# Side-chain substitutions in a minibinder against an archaeal aspartic protease

A loop proline, offering its rigid nonpolar ring to a partner, was the most distinctive residue of this site on the Clan AA aspartic protease from a Candidatus Bathyarchaeota archaeon. The site also took in a helical stretch and strands bearing histidine, methionine and glutamate.

Target sequence: MEGVEVAEWPHRQVNETYAPVLGVNIVGPAGNFPAEGELPVRLDTGYEGFLLVSEDLYRRLRLRLSEMPKEMWATGRTVTGETLILRRAHVMIQVPKAKIMLEGYGETFRGNTEDLLGLRFLEAIKISLNGPEKKTYLHQPTL

Starting binder sequence: QKKEREVDAEAVKKVLKEKVDLPVEVAEAKLVRYGDKVRIRVKLKNGAEFMVVLDAEDVKDLL

A model of the two together, with the target as the first chain:
Amino acid sequence: MEGVEVAEWPHRQVNETYAPVLGVNIVGPAGNFPAEGELPVRLDTGYEGFLLVSEDLYRRLRLRLSEMPKEMWATGRTVTGETLILRRAHVMIQVPKAKIMLEGYGETFRGNTEDLLGLRFLEAIKISLNGPEKKTYLHQPTL
Amino acid sequence: QKKEREVDAEAVKKVLKEKVDLPVEVAEAKLVRYGDKVRIRVKLKNGAEFMVVLDAEDVKDLL
């Protein structure tokens, strides 16, 4: 049995299937996004980092003012073998439904149009995925 | 590991107003120095909290 549920979200339809999402509010030097409520962001265990945001959102939040030293930026490779450099900036992430705030980082790369929550984010919370219900549940974290 | 230290909220406000529009006053601020960079954690009076990274040379008065 899972712990006490503190929030839930329906999965989001993506083409012919459903993807788990979690609602967050991203806080940077230029304010928070969205201005009210939450942004549903896809949970993606294939992304190793904390938060991936589109280039547009990275710019809108002015995350360049919060960038970590370049030594801390991640690198990867595209399917064509090109080196992919991920900018990395300090961010605060709120989960409004659960009234929690997490310190983490946000990343982007040239051409990115996706927003994702990755494995590093999932290390900070306790969730369960219910496929038949098409819902994600957030539970009270155990210490 | 690295200890952040409290810094004067008004001094941080003055530095940040040149870079971003702050909707409310700074309630508290803490900083840590990483070589030639400084990370400043800022908490505004409306509860907003964020971090900026600045060149240490540009904020000598805070150090």
């Amino acid at each position: 049995m899972e712990g006490v549920e503190v929030a839930e979200w329906p999965h989001r339809q993506v083409n012919e299937t459903y993807a788990p999402v979690l609602g967050v509010n991203i806080v940077g030097p230029a304010g928070n996004f969205p201005a009210e409520g939450e942004l549903p962001v896809r949970l993606d265990t294939g992304y190793e980092g904390f938060l991936l945001v589109s280039e547009d959102l990275y710019r809108r939040l002015r995350l360049r003012l919060s960038e970590m030293p370049k030594e801390m930026w991640a690198t990867g490779r595209t399917v064509t073998g090109e080196t992919l450099i991920l900018r990395r900036a300090h961010v605060m992430i709120q989960v409004p439904k659960a009234k929690i705030m997490l310190e983490g980082y946000g990343e982007t790369f040239r051409g990115n149009t996706e927003d994702l929550l990755g494995l590093r984010f999932l290390e900070a919370i306790k969730i369960s995925l219910n496929g038949p219900e098409k819902k994600t549940y957030l539970h009270q974290p155990t210490l | 590991q690295k200890k952040e230290r409290e810094v004067d909220a008004e001094a941080v406000k003055k530095v940040l107003k040149e870079k971003v529009d702050l909707p409310v006053e700074v309630a508290e601020a803490k900083l840590v120095r990483y070589g030639d960079k400084v990370r400043i954690r800022v908490k505004l009076k409306n509860g907003a909290e964020f971090m900026v990274v600045l060149d240490a040379e540009d904020v000598k008065d805070l150090l």

All structures and binding outcomes described here came from computation, and none was measured.

The starting binder met the target mainly through its third strand, which hydrogen-bonded to target Leu65 and Ser66 and laid side chains against target Pro29, His90 and Met92. Its first helix reached target Arg62, and its second strand reached target His90 and Glu103. Each variant carried substitutions in the binder and was compared with its parent, the best design up to that point.

## Met51Val + Val53Arg

Binder Met51 lay against target His90, Met92 and Glu103, with a backbone hydrogen bond to Ser66. Binder Val53 paired its backbone with that of target Leu65 and touched Ser66 and Glu67. Replacing both was predicted to weaken binding greatly. The variant had no reliable placement, but a shorter side chain at 51 and a long, charged one at 53 could each have disturbed the strand's fit.

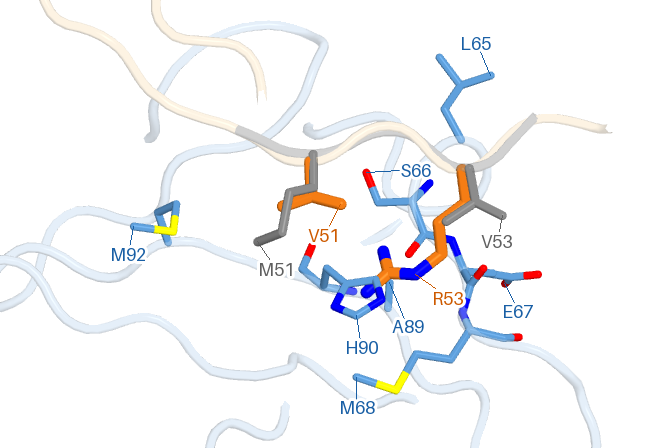
Met51Val + Val53Arg overlaid on the parent's pose, with old side chains in gray, new ones in orange and target residues, including Leu65, Ser66, His90 and Met92, in blue. Dashes in these pictures mark polar contacts in a single prediction; the description keeps to bonds found in a majority of the models.

## Val52Leu + Val53Pro

Binder Val52 rested on target Pro29, next to the backbone link between binder Val53 and target Leu65. This pair gave a large predicted loss and no dependable complex. Proline lacks an amide hydrogen and suits strands poorly, so it may have broken that link, although the bulkier leucine could also have contributed.

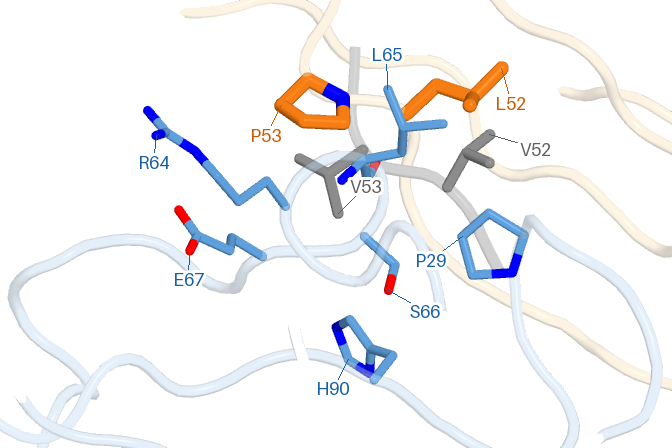
Val52Leu + Val53Pro near target Pro29, Leu65, Ser66 and Glu67.

## Arg41Tyr + Val53Pro

The same proline was combined with tyrosine in place of binder Arg41, which formed a salt bridge with target Glu103. The substitutions were expected to hurt badly, and the binder's position became uncertain. Losing the charge pair probably compounded any strain in the backbone.

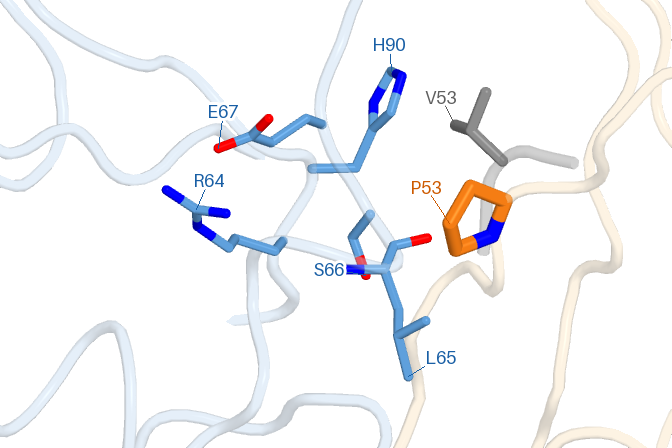
Val53Pro overlaid on the parent's pose beside target Leu65, Ser66 and Glu67.

## Ala48Leu + Glu49Gln

In the binder's third strand, Ala48 had no steady partner, while Glu49 touched target Met92. Together the substitutions were predicted to strengthen binding greatly, and this variant became the parent.

Leu48 now reached target Val27 and Asn32, Gln49 touched target Met101 as well as Met92, and binder Val20 gained contact with target Arg62. Leucine plausibly covered surface that alanine was too short to reach, and a neutral amide may have sat more easily beside methionines than a carboxylate. Their separate shares could not be assigned.

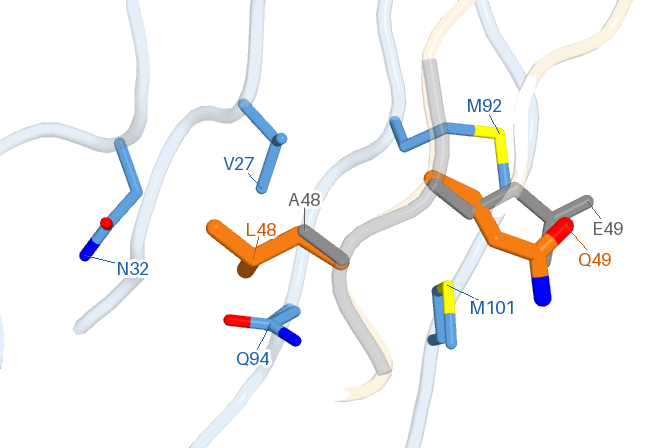
Ala48Leu + Glu49Gln with target Val27, Asn32, Met92 and Met101.

## Lys19Ile + Leu48Ala

Lys19, in the binder's first helix, touched target Leu65 and hydrogen-bonded through its backbone to target Arg62. Binder Leu48 covered target Val27 and Asn32. Changing both was expected to reduce affinity sharply.

Ile19 kept the lysine's contacts, whereas Ala48 lost the leucine's. Binder Val20 also left target Arg62, and binder Met51 lost its bond to target Serine 66. A new salt bridge from binder Arg39 to target Glu103 did not compensate. The pattern suggested that the leucine mattered, without clearing Ile19.

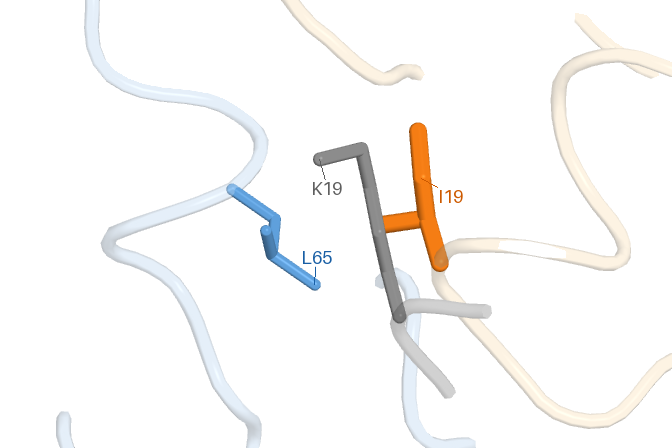
Lys19Ile beside target Leu65.

## Leu48Val + Met51Thr

This variant shortened binder Leu48, on target Val27 and Asn32, and binder Met51, on target His90, Met92 and Glu103. The result was a predicted loss. Val48 only grazed Val27, and Thr51 kept just His90 and the backbone bond to target Ser66. Reduced nonpolar coverage at both positions was the likely cause.

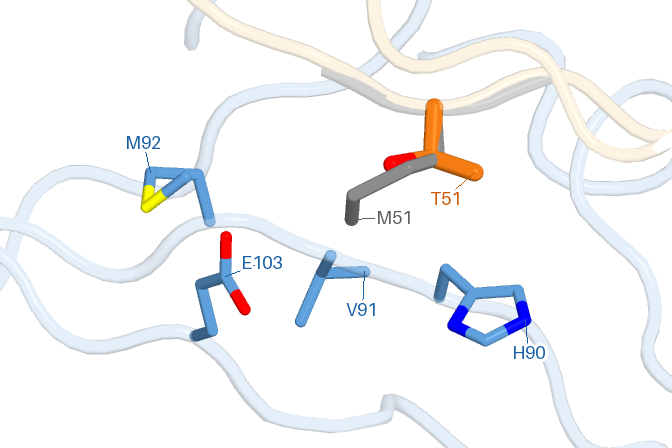
Met51Thr with target His90, Met92 and Glu103.

## Leu48Ile + Val53His

Isoleucine replaced the binder leucine facing target Val27 and Asn32, and histidine replaced the valine alongside target Leu65, Ser66 and Glu67. Binding was predicted to weaken severely. No trustworthy arrangement emerged, though the histidine ring may have been too bulky where the two backbones met.

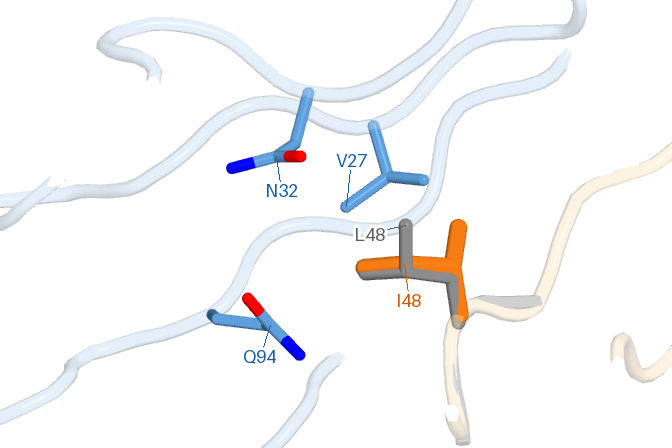
Leu48Ile overlaid on the parent's pose near target Val27, Asn32 and Gln94.

## Arg39Lys + Phe50Leu

Binder Arg39 leaned on target His90, and binder Phe50 lay over target Gly28 and Pro29. The substitutions were expected to hurt greatly, leaving the contacts unresolved. Both preserved general chemical character but removed a flat group, so shape may have mattered against the target's histidine and proline rings.

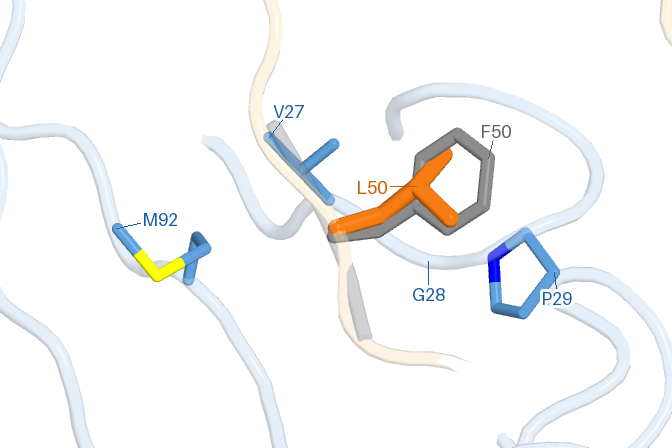
Phe50Leu overlaid on the parent's pose at target Val27, Gly28, Pro29 and Met92.

## Met51Arg + Val53Ile

Here a charge was placed at binder Met51, which spanned target His90, Met92 and Glu103, and a carbon was added to binder Val53, beside target Ser66 and Glu67. A large predicted loss followed, with no convincing placement. Arginine might have paired with Glu103, but the cost of partly burying it, or crowding at 53, may have outweighed any attraction.

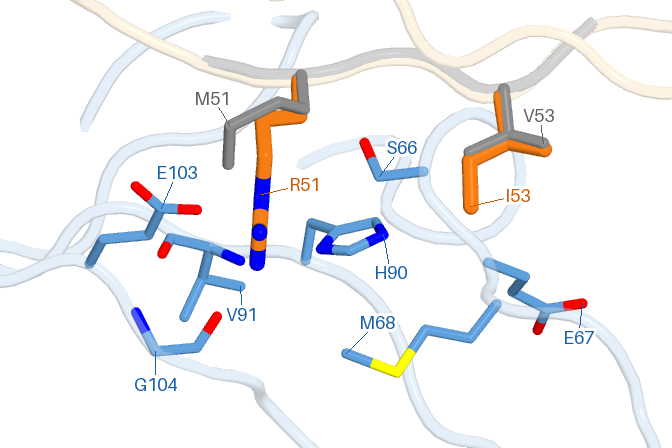
Met51Arg + Val53Ile overlaid on the parent's pose with target Ser66, Glu67, His90 and Glu103.

## Leu22Met + Phe50Val

Leu22, in a binder loop, brushed target Pro29, while binder Phe50 covered that proline and Gly28. This combination was expected to reduce affinity greatly. The complex was too uncertain to interpret, but valine was probably too small to stand in for the aromatic ring.

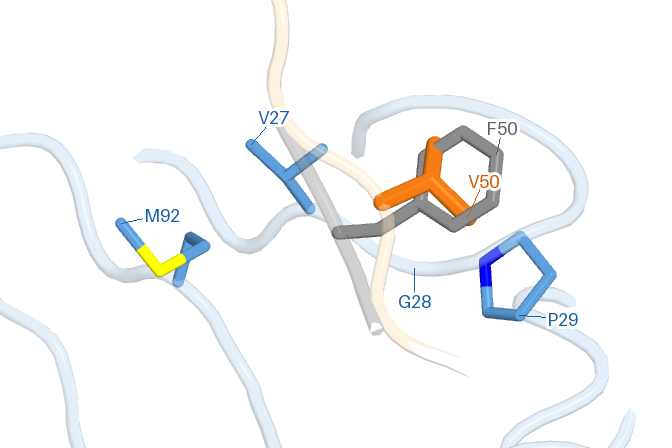
Phe50Val overlaid on the parent's pose at target Val27, Gly28, Pro29 and Met92.

## Glu25Asp + Met51Ile

Binder Glu25 sat in a loop with no lasting target contact, and binder Met51 faced target His90, Met92 and Glu103. The pair was expected to enhance affinity and was carried forward, joining Leu48 and Gln49 in the new parent.

Ile51 kept the methionine's contacts, and Asp25 still had no steady partner. Elsewhere, backbone hydrogen bonding to target Arg62 passed from binder Lys19 to Val20 and Asp21. Val20 also left target Pro29 and took over from Lys19 against target Leu65. Isoleucine's preference for strands or this rearrangement may have helped, but contacts at the substituted positions did not explain the gain.

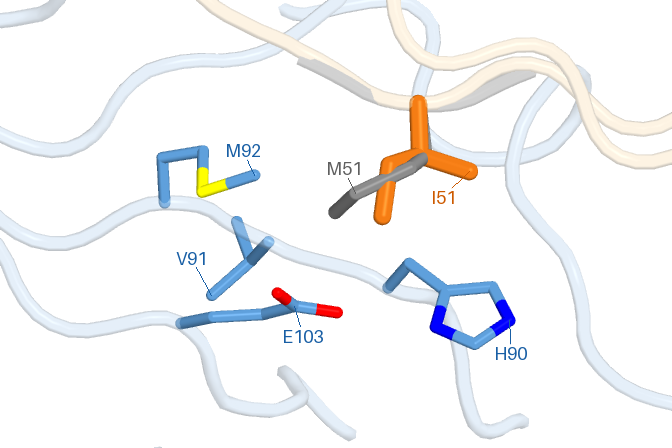
Met51Ile with target His90, Met92 and Glu103.

## Leu22Phe + Arg41Ile

In this parent, binder Leu22 rested on target Pro29, and binder Arg41 still paired with target Glu103. Substituting both was predicted to weaken binding greatly, and no clear binding mode remained. Isoleucine could not supply the salt bridge, and phenylalanine may have crowded the proline loop.

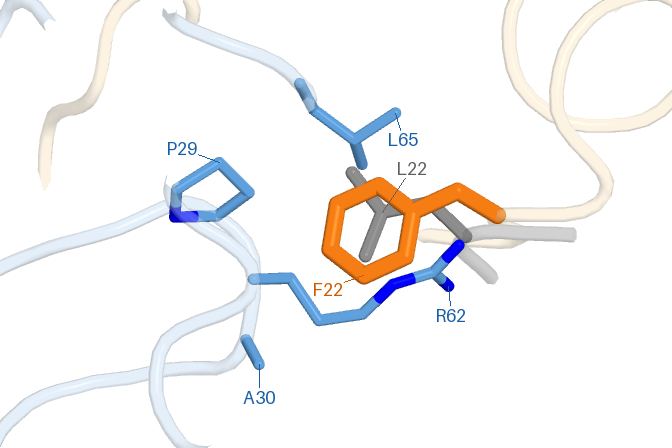
Leu22Phe near target Pro29, Ala30, Arg62 and Leu65.

## Phe50Thr + Ile51His

Polar side chains replaced binder Phe50, on target Gly28 and Pro29, and binder Ile51, on target His90, Met92 and Glu103. The predicted loss was large.

Thr50 hydrogen-bonded to the Gly28 backbone, His51 hydrogen-bonded to Glu103, and binder Leu22 picked up target Ala30. However, position 51 lost both Met92 and its backbone bond to target Ser66. New hydrogen bonds must compete with water, and these apparently did not repay the interactions given up.

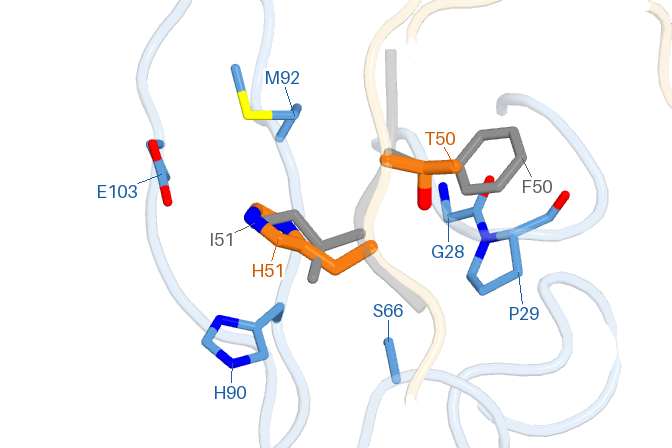
Phe50Thr + Ile51His with target Gly28, Pro29, Ser66, His90, Met92 and Glu103.

## Gln49Glu + Ile51Met

Binder Gln49, by then touching only target Met101, and binder Ile51, against target His90, Met92 and Glu103, reverted to their starting identities. Predicted binding was essentially unchanged, and the parent was retained.

Glu49 touched Met92 instead of Met101, and Met51 matched the isoleucine's contacts. Unless opposing effects cancelled, both positions tolerated either residue. This pointed to Leu48 as the likelier source of the earlier large gain and cautioned against crediting Ile51 alone for the later one.

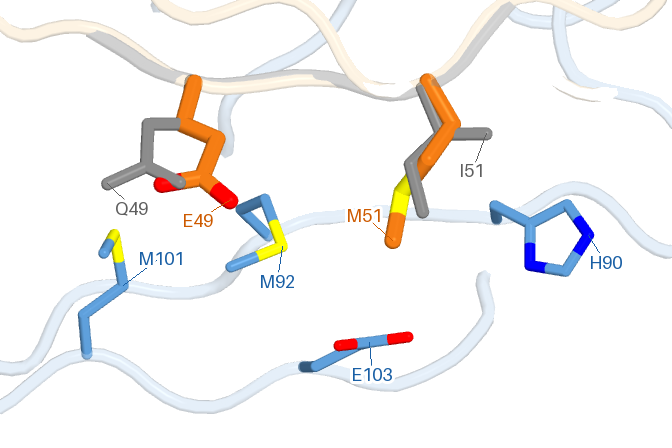
Gln49Glu + Ile51Met with target His90, Met92, Met101 and Glu103.

## Leu22Phe + Phe50Val

Binder Leu22 and Phe50 both contacted target Pro29, and this variant effectively moved the aromatic ring from strand to loop. The exchange was expected to hurt severely. With no credible placement the cause stayed open, but a ring at 22 did not appear to replace one at 50.

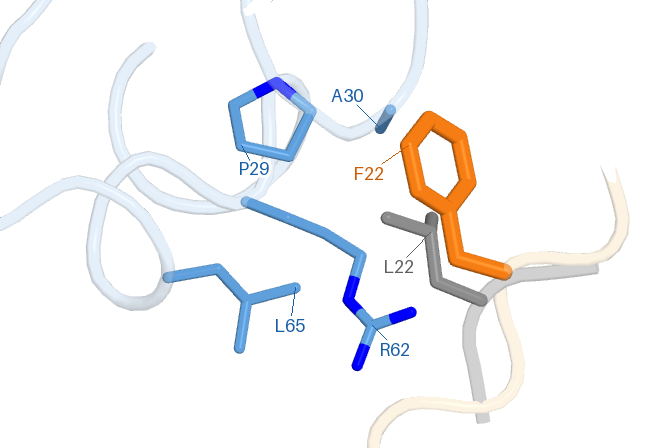
Leu22Phe beside target Pro29, Ala30, Arg62 and Leu65.

## Val20Glu + Phe50Leu

Binder Val20 touched target Leu65 and bonded through its backbone to target Arg62, while binder Phe50 spanned target Gly28 and Pro29. The substitutions were expected to reduce affinity steeply.

Glu20 kept the valine's contacts without forming a salt bridge to Arg62, and Leu50 held Pro29 but lost Gly28. Binder Leu48 parted from target Asn32 and binder Ile51 from target Ser66, although binder Arg39 gained a salt bridge to target Glu103. Removing the ring may have unsettled the whole strand, with the charge at 20 a possible further cost.

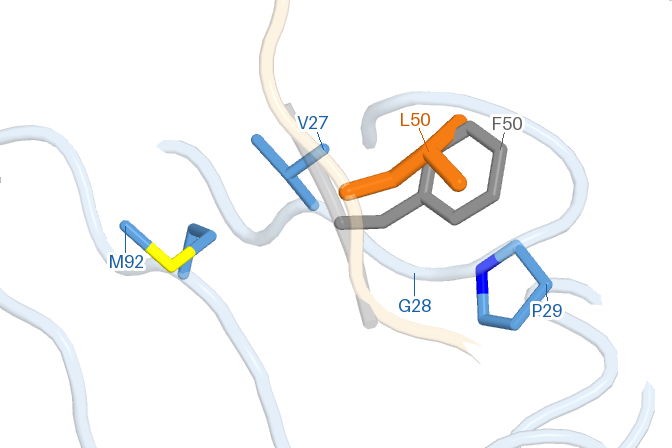
Phe50Leu with target Val27, Gly28, Pro29 and Met92.

## Glu25Asp + Ala48Leu + Glu49Gln + Met51Ile

The best design carried these four substitutions. It showed a large predicted gain over the start, and its interface was modelled with confidence.

Final binder sequence: QKKEREVDAEAVKKVLKEKVDLPVDVAEAKLVRYGDKVRIRVKLKNGLQFIVVLDAEDVKDLL

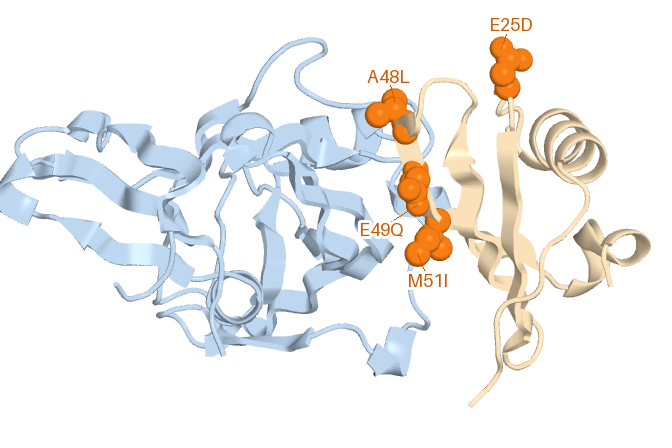
The whole final complex, with the target in pale blue, the binder in pale orange and side chains that differ from the start as orange spheres.

The predictions favored a binder whose third strand combined backbone hydrogen bonds to target Leu65 and Ser66 with closely fitted nonpolar side chains. These were leucine at 48 to reach target Val27 and Asn32, phenylalanine at 50 over target Gly28 and Pro29, isoleucine or methionine at 51 against target His90 and Met92, and compact valines at 52 and 53. Position 49 appeared to accept glutamine or glutamate.

Around that strand, the favored design kept Arg41 paired with target Glu103, Arg39 on target His90 and Leu22 on target Pro29. Its backbone at 20 and 21 engaged target Arg62, and its Tyr34, never varied, touched target Pro69.

Because substitutions came in pairs, each positional preference remained an inference. The predictions argued most consistently against replacing binder Phe50 with a smaller residue, or Val53 with proline or anything bulkier. They also disfavored shortening Leu48, making position 51 polar or charged, and giving up the Arg41 salt bridge.